Mutations in a minibinder against bacterial ribosomal protein bS6

The surface that the binder covered on bS6, a protein of the bacterial small ribosomal subunit, comprised a partly hydrophobic sheet face, an exposed strand edge and a neighbouring loop. All structures and binding effects were evaluated in silico, and none was measured.

Target sequence: MARKVAVKKAKIEEQELRDYELVVILNPDIAEDDLEATLGKINQFIGDKGGTIDSVEQWGKRKLAYPLKHFTEGSYVLVRFKLGAKLTGELEANLRISEAVLRHLLVKLSD

Starting binder, 65 residues: QESEEEYNFYLLFAAGYNGIISRKDLRKMFEAFKAGNFEELKKEAEKKFTEEEVEQLMEIFKKYQ

Predicted complex (target, then binder):
Amino acid sequence: MARKVAVKKAKIEEQELRDYELVVILNPDIAEDDLEATLGKINQFIGDKGGTIDSVEQWGKRKLAYPLKHFTEGSYVLVRFKLGAKLTGELEANLRISEAVLRHLLVKLSD
Amino acid sequence: QESEEEYNFYLLFAAGYNGIISRKDLRKMFEAFKAGNFEELKKEAEKKFTEEEVEQLMEIFKKYQ
Repeated sequence: MARKVAVKKAKIEEQELRDYELVVILNPDIAEDDLEATLGKINQFIGDKGGTIDSVEQWGKRKLAYPLKHFTEGSYVLVRFKLGAKLTGELEANLRISEAVLRHLLVKLSD
Repeated sequence: QESEEEYNFYLLFAAGYNGIISRKDLRKMFEAFKAGNFEELKKEAEKKFTEEEVEQLMEIFKKYQ
């Protein structure tokens, strides 16, 4: 007889993926290695949780519409990805504690 | 895809709200902001955020229009 734990686990792991867009402003003064490490952690989190990265666009340094922590510029990155809706809170929490991330906005692309 | 102007609004929005939002709701606010229709902008924000969050957002939007 199949174990109830195995059936329950399979059901949980089949969460419906939703489309998201993440706008991230990174500290413009960090080294390129630190920028790539930060993006790598974001992408790894998404992948480890069963999501898929659709695109990563680095827009480079841009003037901010609003100064952040005395910065007038920031390094813009746009990540388009798929992830289970229940996991977006954990992603958001990880972004809040990242020292390299000045701002983040997680945009749900579907209802 | 969002325009550079739309992304700049997202960043301004993020000064008052740092978290998760639907693109539909964000676009409604962006269009109101772009039109200078702060009455409509406030109405859209009130649908989703607390009174305190709305006050903070509106202060920022009026300051940086």

Each mutant was made from the parent, meaning the best design so far, and compared with it. All mutations were in the binder, and the partners they touched were target residues.

The first mutant combined I20Y and Y64D. I20, on the binder's strand, had packed against target T88, E92 and L106, and Y64, in helix 4, against Y66. The pair seemed to leave predicted affinity lower. The new tyrosine lay on L106 and K108, while D64 found no lasting partner. Losing the ring at 64 may have hurt, but the two effects were not separated.

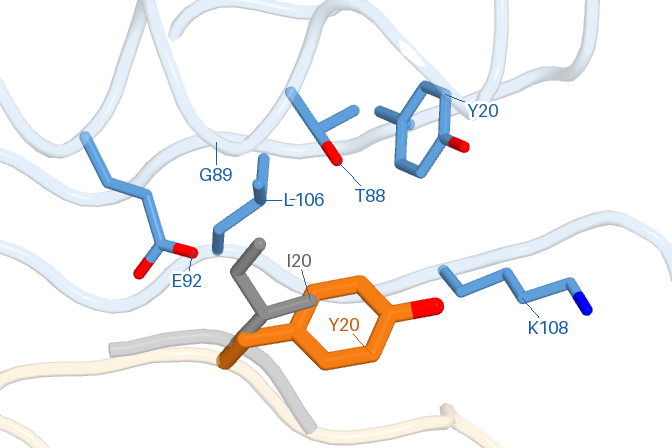
I20Y, with the old side chain gray, the new one orange and target residues, including E92, L106 and K108, blue. Dashes in these pictures mark polar contacts in a single prediction; the discussion ignores those that don't recur across predictions.

Y10F and I20M replaced a helix 1 tyrosine resting on target L105 and the same strand isoleucine. This mutant was dropped, as it was predicted to bind worse. F10 made no steady contact, and M20 kept L106 and hydrogen-bonded to E92 through its backbone but left T88. Thinner packing was a plausible cause.

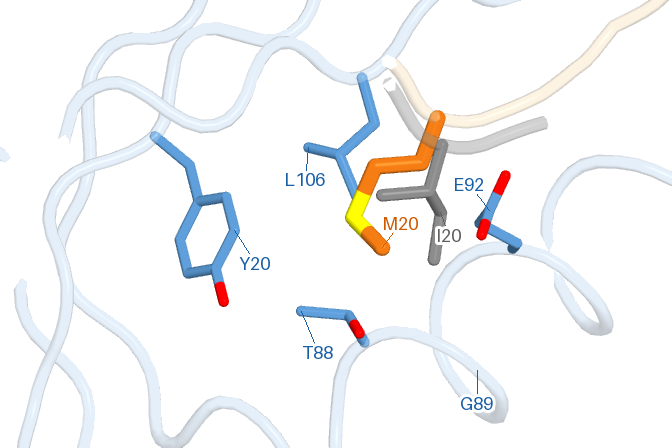
I20M beside target T88, E92 and L106.

Y10K and A15Q changed helix 1 residues that had touched target L105 and Y66, respectively. The result was a gain in predicted affinity, and the mutant became the parent. K10 packed on E21 and V23 and formed a salt bridge with E21, despite the nearby positive R80. Q15 lay against L64 and hydrogen-bonded to Y76, the A65 backbone and, through its own backbone, R103. Both longer side chains reached polar partners, so either could have helped.

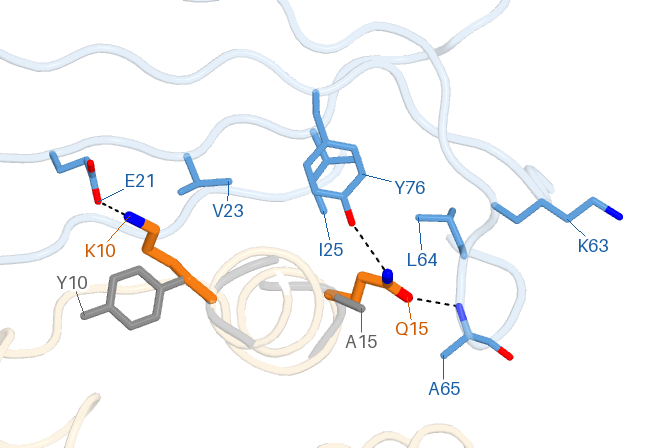
Y10K and A15Q near target E21, V23, L64, A65 and Y76, with the old binder laid onto the new pose.

E2H removed a loop charge close to the similarly negative target E21, and Q56L altered a helix 4 residue lying on Y66. When both were made, computed binding stayed put, and the parent was retained. H2 had no stable partner and L56 still met Y66, suggesting that the repulsion had mattered little.

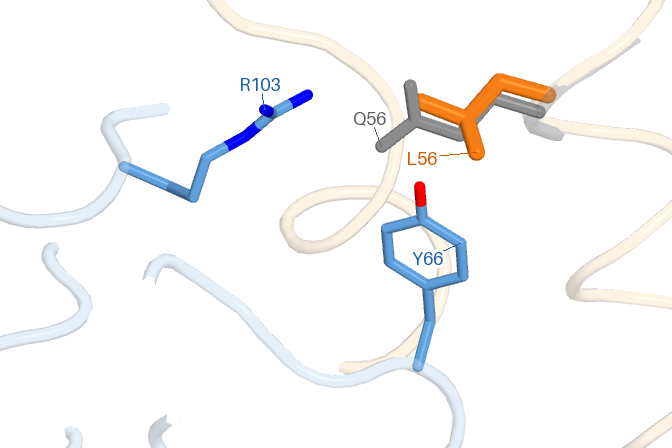
Q56L beside target Y66 and R103.

F13I in helix 1 and I21W in the strand changed two residues that both leaned on target L105, with I21 also pairing its backbone with L106 and K108. Introducing them lowered predicted affinity sharply. Those contacts survived, but binder K10 lost its packing on E21 and V23. Redistributing bulk around L105 may have disturbed the seating of the helix.

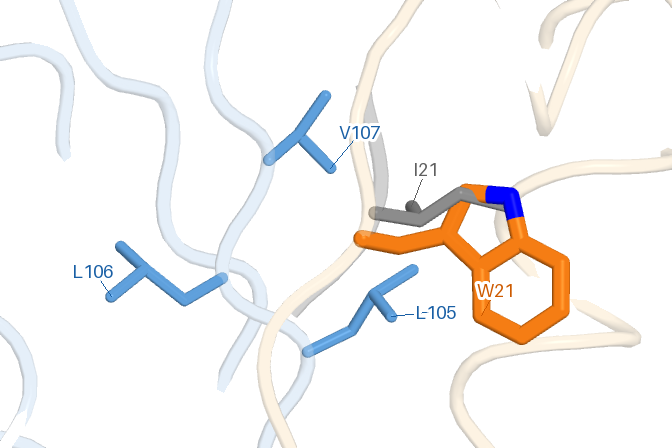
I21W beside target L105, L106 and V107.

Next came Q15L and N18V. Q15 had bonded to target A65, Y76 and R103, and N18, in the loop before the strand, to R96 and H104. Relative to the parent, modelled affinity was greatly lowered. The mutant could not be placed reliably on the target, so its contacts were unknown, although neither new side chain could have formed hydrogen bonds.

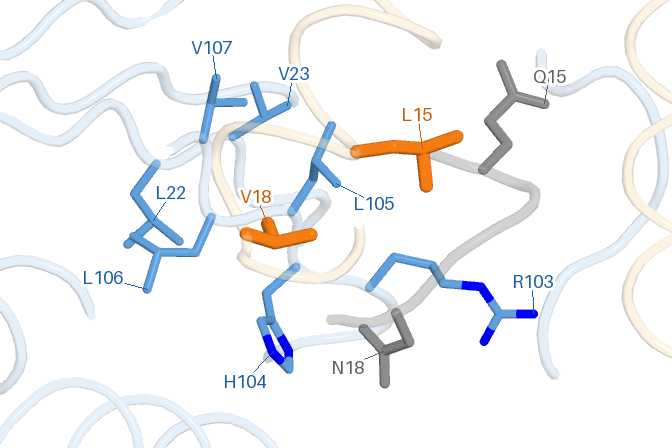
Q15L and N18V laid onto the parent's pose, with target R103, H104 and L105.

Q15A shortened the same glutamine, and Y64F removed the hydroxyl from a ring that now rested on target A65. Together they appeared to leave predicted affinity lower. F64 stayed on A65, whereas A15 only grazed its surroundings and binder L11 lost its backbone bond to Y76. The missing glutamine bonds were the likelier cause.

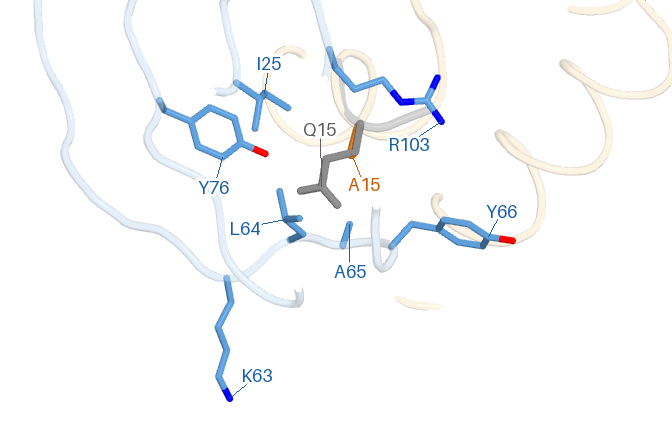
Q15A among target L64, A65, Y76 and R103.

I21A trimmed the strand residue on target L105, and E59Q neutralised a helix 4 residue with no regular partner. The mutant brought neither gain nor loss in predicted binding and was set aside. A21 lost L105 but kept its backbone bonds to L106 and K108, which suggested that strand pairing mattered more here than the side chain.

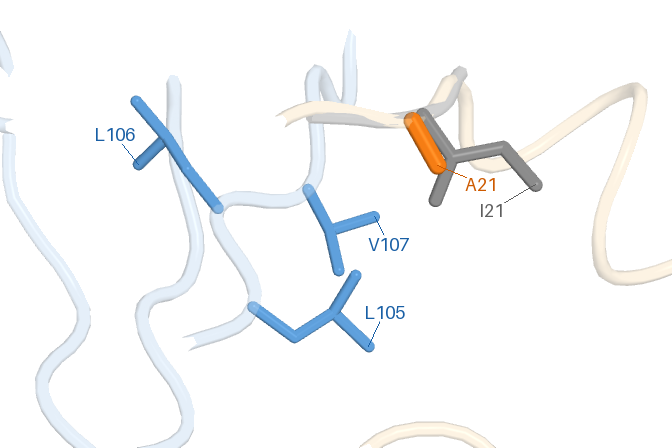
I21A beside target L105, L106 and V107.

Q15V and G19R replaced the hydrogen-bonding glutamine and a strand glycine whose backbone paired with target H104 and L106. A large loss of predicted affinity followed. V15 packed on Y66 and L68 without bonding to A65 or Y76, and R19 kept the pairing but added nothing. Lost polar bonds, crowding at 19 or both may have been responsible.

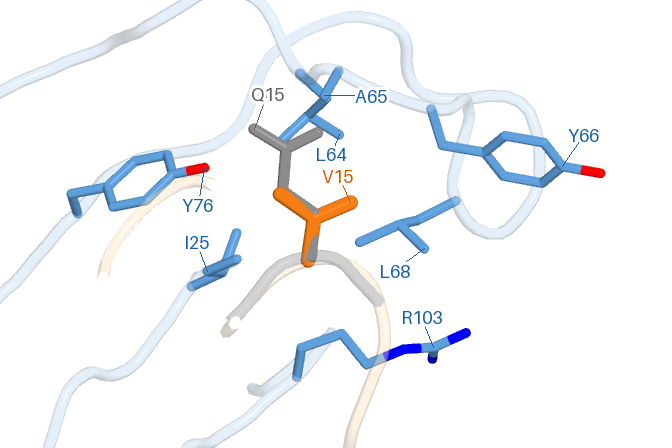
Q15V among target A65, Y66, L68 and Y76.

K10Y reverted the lysine that bridged to target E21, and L26F enlarged a helix 2 leucine on V107. With these in place, computed binding went down. Y10 hydrogen-bonded to E21 and touched V23, while F26 left V107 and merely brushed L105. A neutral hydrogen bond may have been a poor substitute for the charge pair, though the lost leucine contact could also have counted.

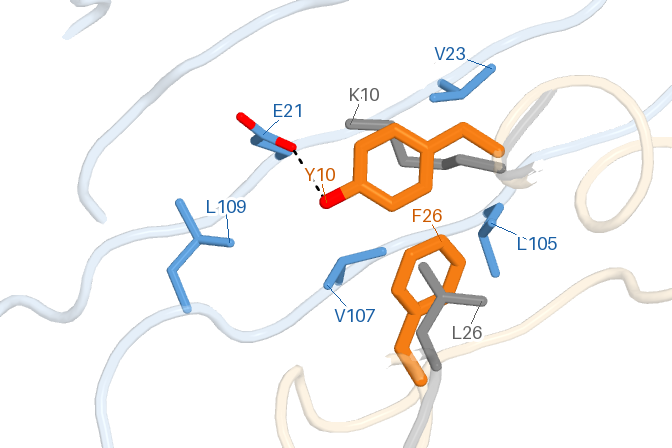
K10Y and L26F with target E21, V23, L105 and V107.

I20Y and S22E both lay in the strand, where I20 had contacted target E92 and L106 and S22 had scarcely reached V107 and K108. Introducing them raised predicted affinity, and this mutant became the parent. Binder Y20 covered L106 and K108, E22 also packed on K108, and I21 gained V107. An aromatic ring and an acid plausibly suited the lysine's long, positively tipped side chain, although no salt bridge appeared. In hindsight, this cast suspicion on Y64D in the first mutant.

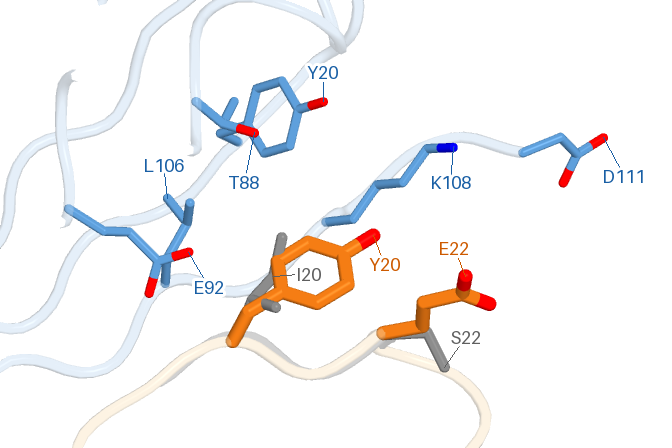
I20Y and S22E beside target E92, L106 and K108.

E22Y was then paired with R23P. E22 had lain on target K108, and R23, in helix 2, had bonded to the backbones of K108 and L109. Against the parent, expected affinity was much reduced. Both new residues packed on K108, but the hydrogen bonds at 23 vanished, as did binder L26's contact with V107. Proline, lacking an amide hydrogen, probably cut the strand pairing short.

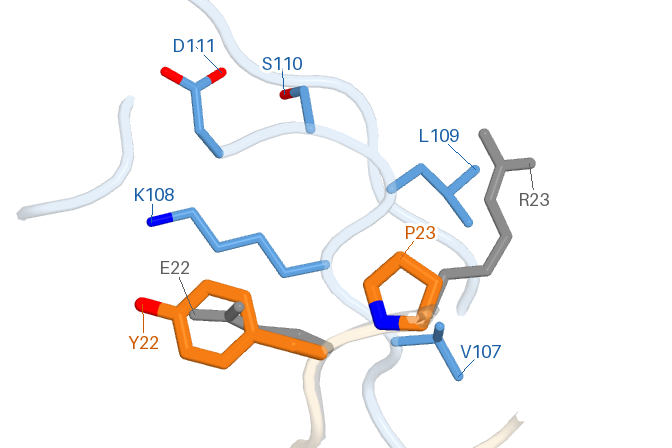
E22Y and R23P along target V107, K108 and L109.

A14P changed a helix 1 alanine seated on target V23 and L105, and Y20I removed the ring over L106 and K108. Predicted affinity seemed to end up far lower. The binder shifted, and P14 lost both of the alanine's partners, while I20 touched L106, K108 and the target's own Y20. Proline likely distorted the helix, and the reversion may have added to the cost.

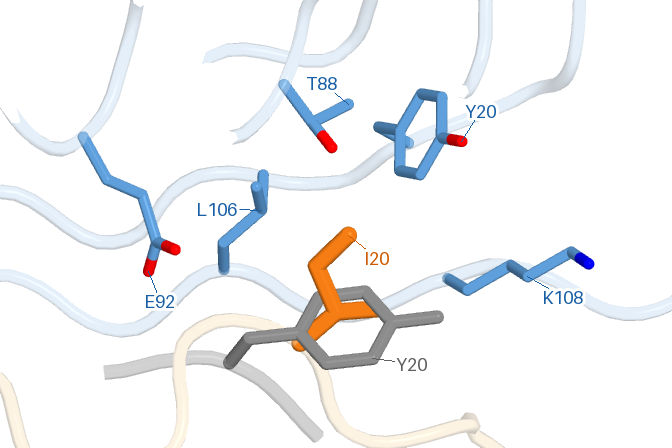
Binder Y20I beside target Y20, L106 and K108.

G19Q and Y64I replaced the glycine paired with target H104 and L106 and the tyrosine on A65. The mutant was discarded for weaker predicted binding. Q19 preserved the backbone bonds, but I64 hardly reached A65, and binder Y17 came off L105. Either a side chain at 19 or the missing ring could have loosened the fit.

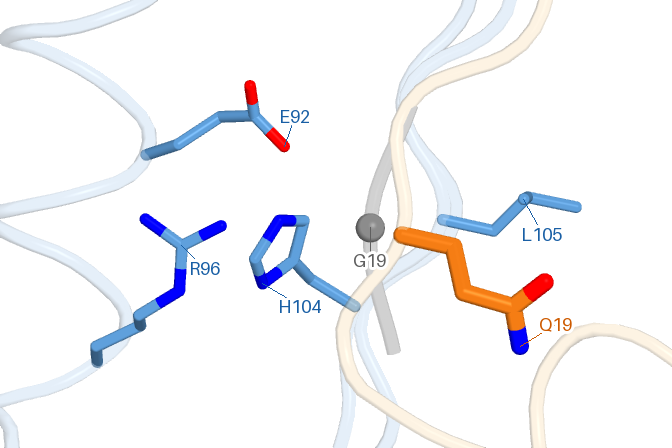
G19Q near target E92, R96, H104 and L105.

G16M and G19F added bulk at a helix 1 glycine with no consistent contact and at that same strand glycine. They produced a large loss in predicted affinity. No dependable binding arrangement emerged, so contacts could not explain the result, though crowding was possible.

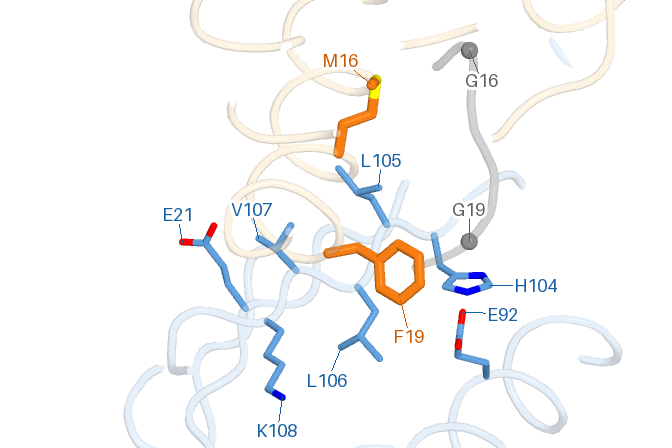
G16M and G19F laid onto the parent's pose, with target H104, L105 and L106.

N18P altered the loop residue that contacted target R96, R103 and H104, and E22K reversed the charge beside K108. When both were made, modelled binding fell steeply. P18 retained only packing on R103, and K22 made little contact. The lost hydrogen bonds and a lysine placed near another lysine were both likely liabilities.

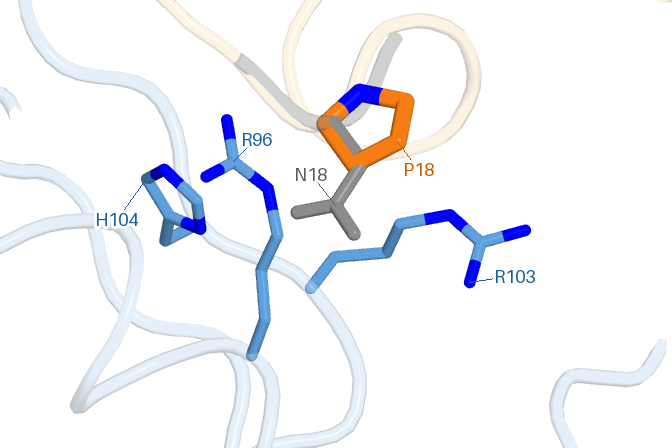
N18P beside target R96, R103 and H104.

Y7Q and L11M lay in helix 1, where Y7 had packed on target W59 and L78, and L11 on R62 and Y76. Introducing them increased predicted affinity, and both were carried forward. Q7 only skimmed W59 and R80, while M11 kept the leucine's contacts and added W59. Flexible methionine may have taken over packing on that tryptophan, though neither mutation was tested alone.

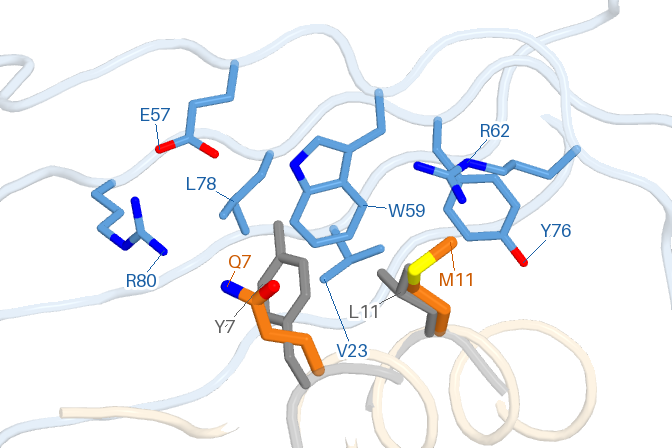
Y7Q and L11M among target W59, R62, Y76 and R80.

Y20W came with Q56Y. Binder Y20 had covered target L106 and K108, and Q56 had packed on and hydrogen-bonded to Y66. Computed affinity was neither raised nor lowered, so the parent stood. W20 added packing on E92, while Y56 largely withdrew from Y66, and these effects may have cancelled.

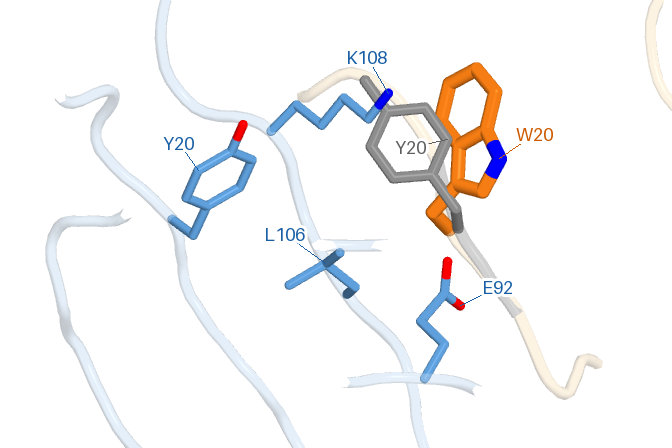
Binder Y20W beside target E92, L106 and K108.

Q15A and K63E changed the helix 1 glutamine and a helix 4 lysine, both hydrogen-bonded to the backbone of target A65. They appeared to leave predicted affinity lower. A15 kept only its backbone bond to R103, E63 barely reached A65, and binder Q56 lost its bond to Y66. A looser hold on this target loop was the probable reason.

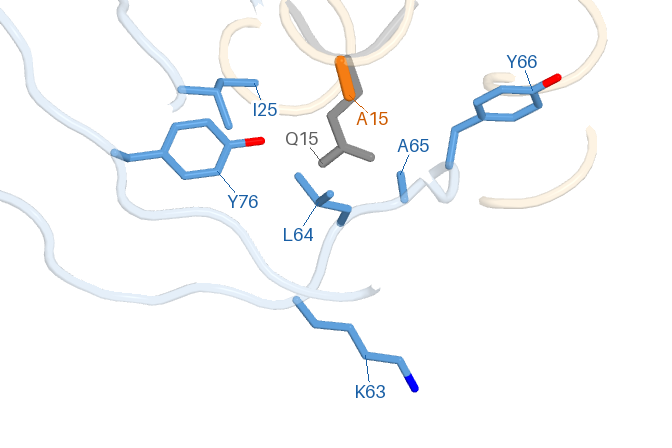
Q15A among target L64, A65, Y66 and Y76.

The best design overall carried Y7Q, Y10K, L11M, A15Q, I20Y and S22E. Its interface was modelled with confidence, and it was predicted to bind far better than the starting binder.

Final sequence: QESEEEQNFKMLFAQGYNGYIERKDLRKMFEAFKAGNFEELKKEAEKKFTEEEVEQLMEIFKKYQ

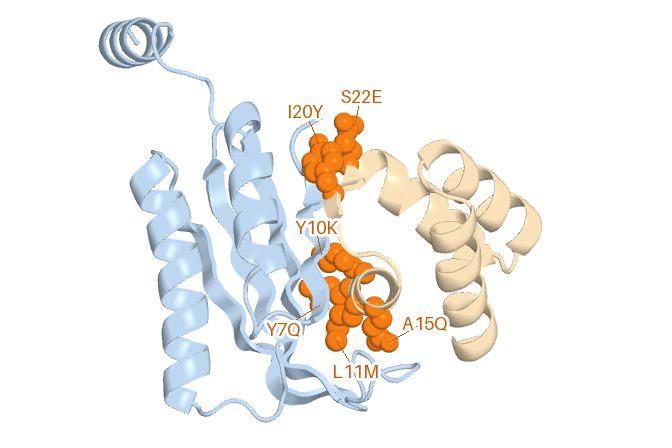
The final complex, with the target pale blue, the binder pale orange and side chains that differ from the start as orange spheres.

Taken together, the predictions favoured a binder whose backbone at 19, 21 and 23 paired with the target edge at H104, L106 and K108. Around that pairing they favoured asparagine at 18 to bond with H104, glycine at 19, an aromatic ring at 20 with glutamate at 22 against K108, and a modest aliphatic side chain at 21. On helix 1 they preferred lysine at 10 facing target E21, methionine at 11 on W59 alongside glutamine at 7, alanine at 14, and glutamine at 15 bonding to A65 and Y76.

Predicted binding suffered in every mutant that put proline at binder position 14, 18 or 23, gave 19 a side chain, put tryptophan at 21, or replaced Q15 or Y64. Because mutations always came in pairs, each of these single-position preferences remained an inference.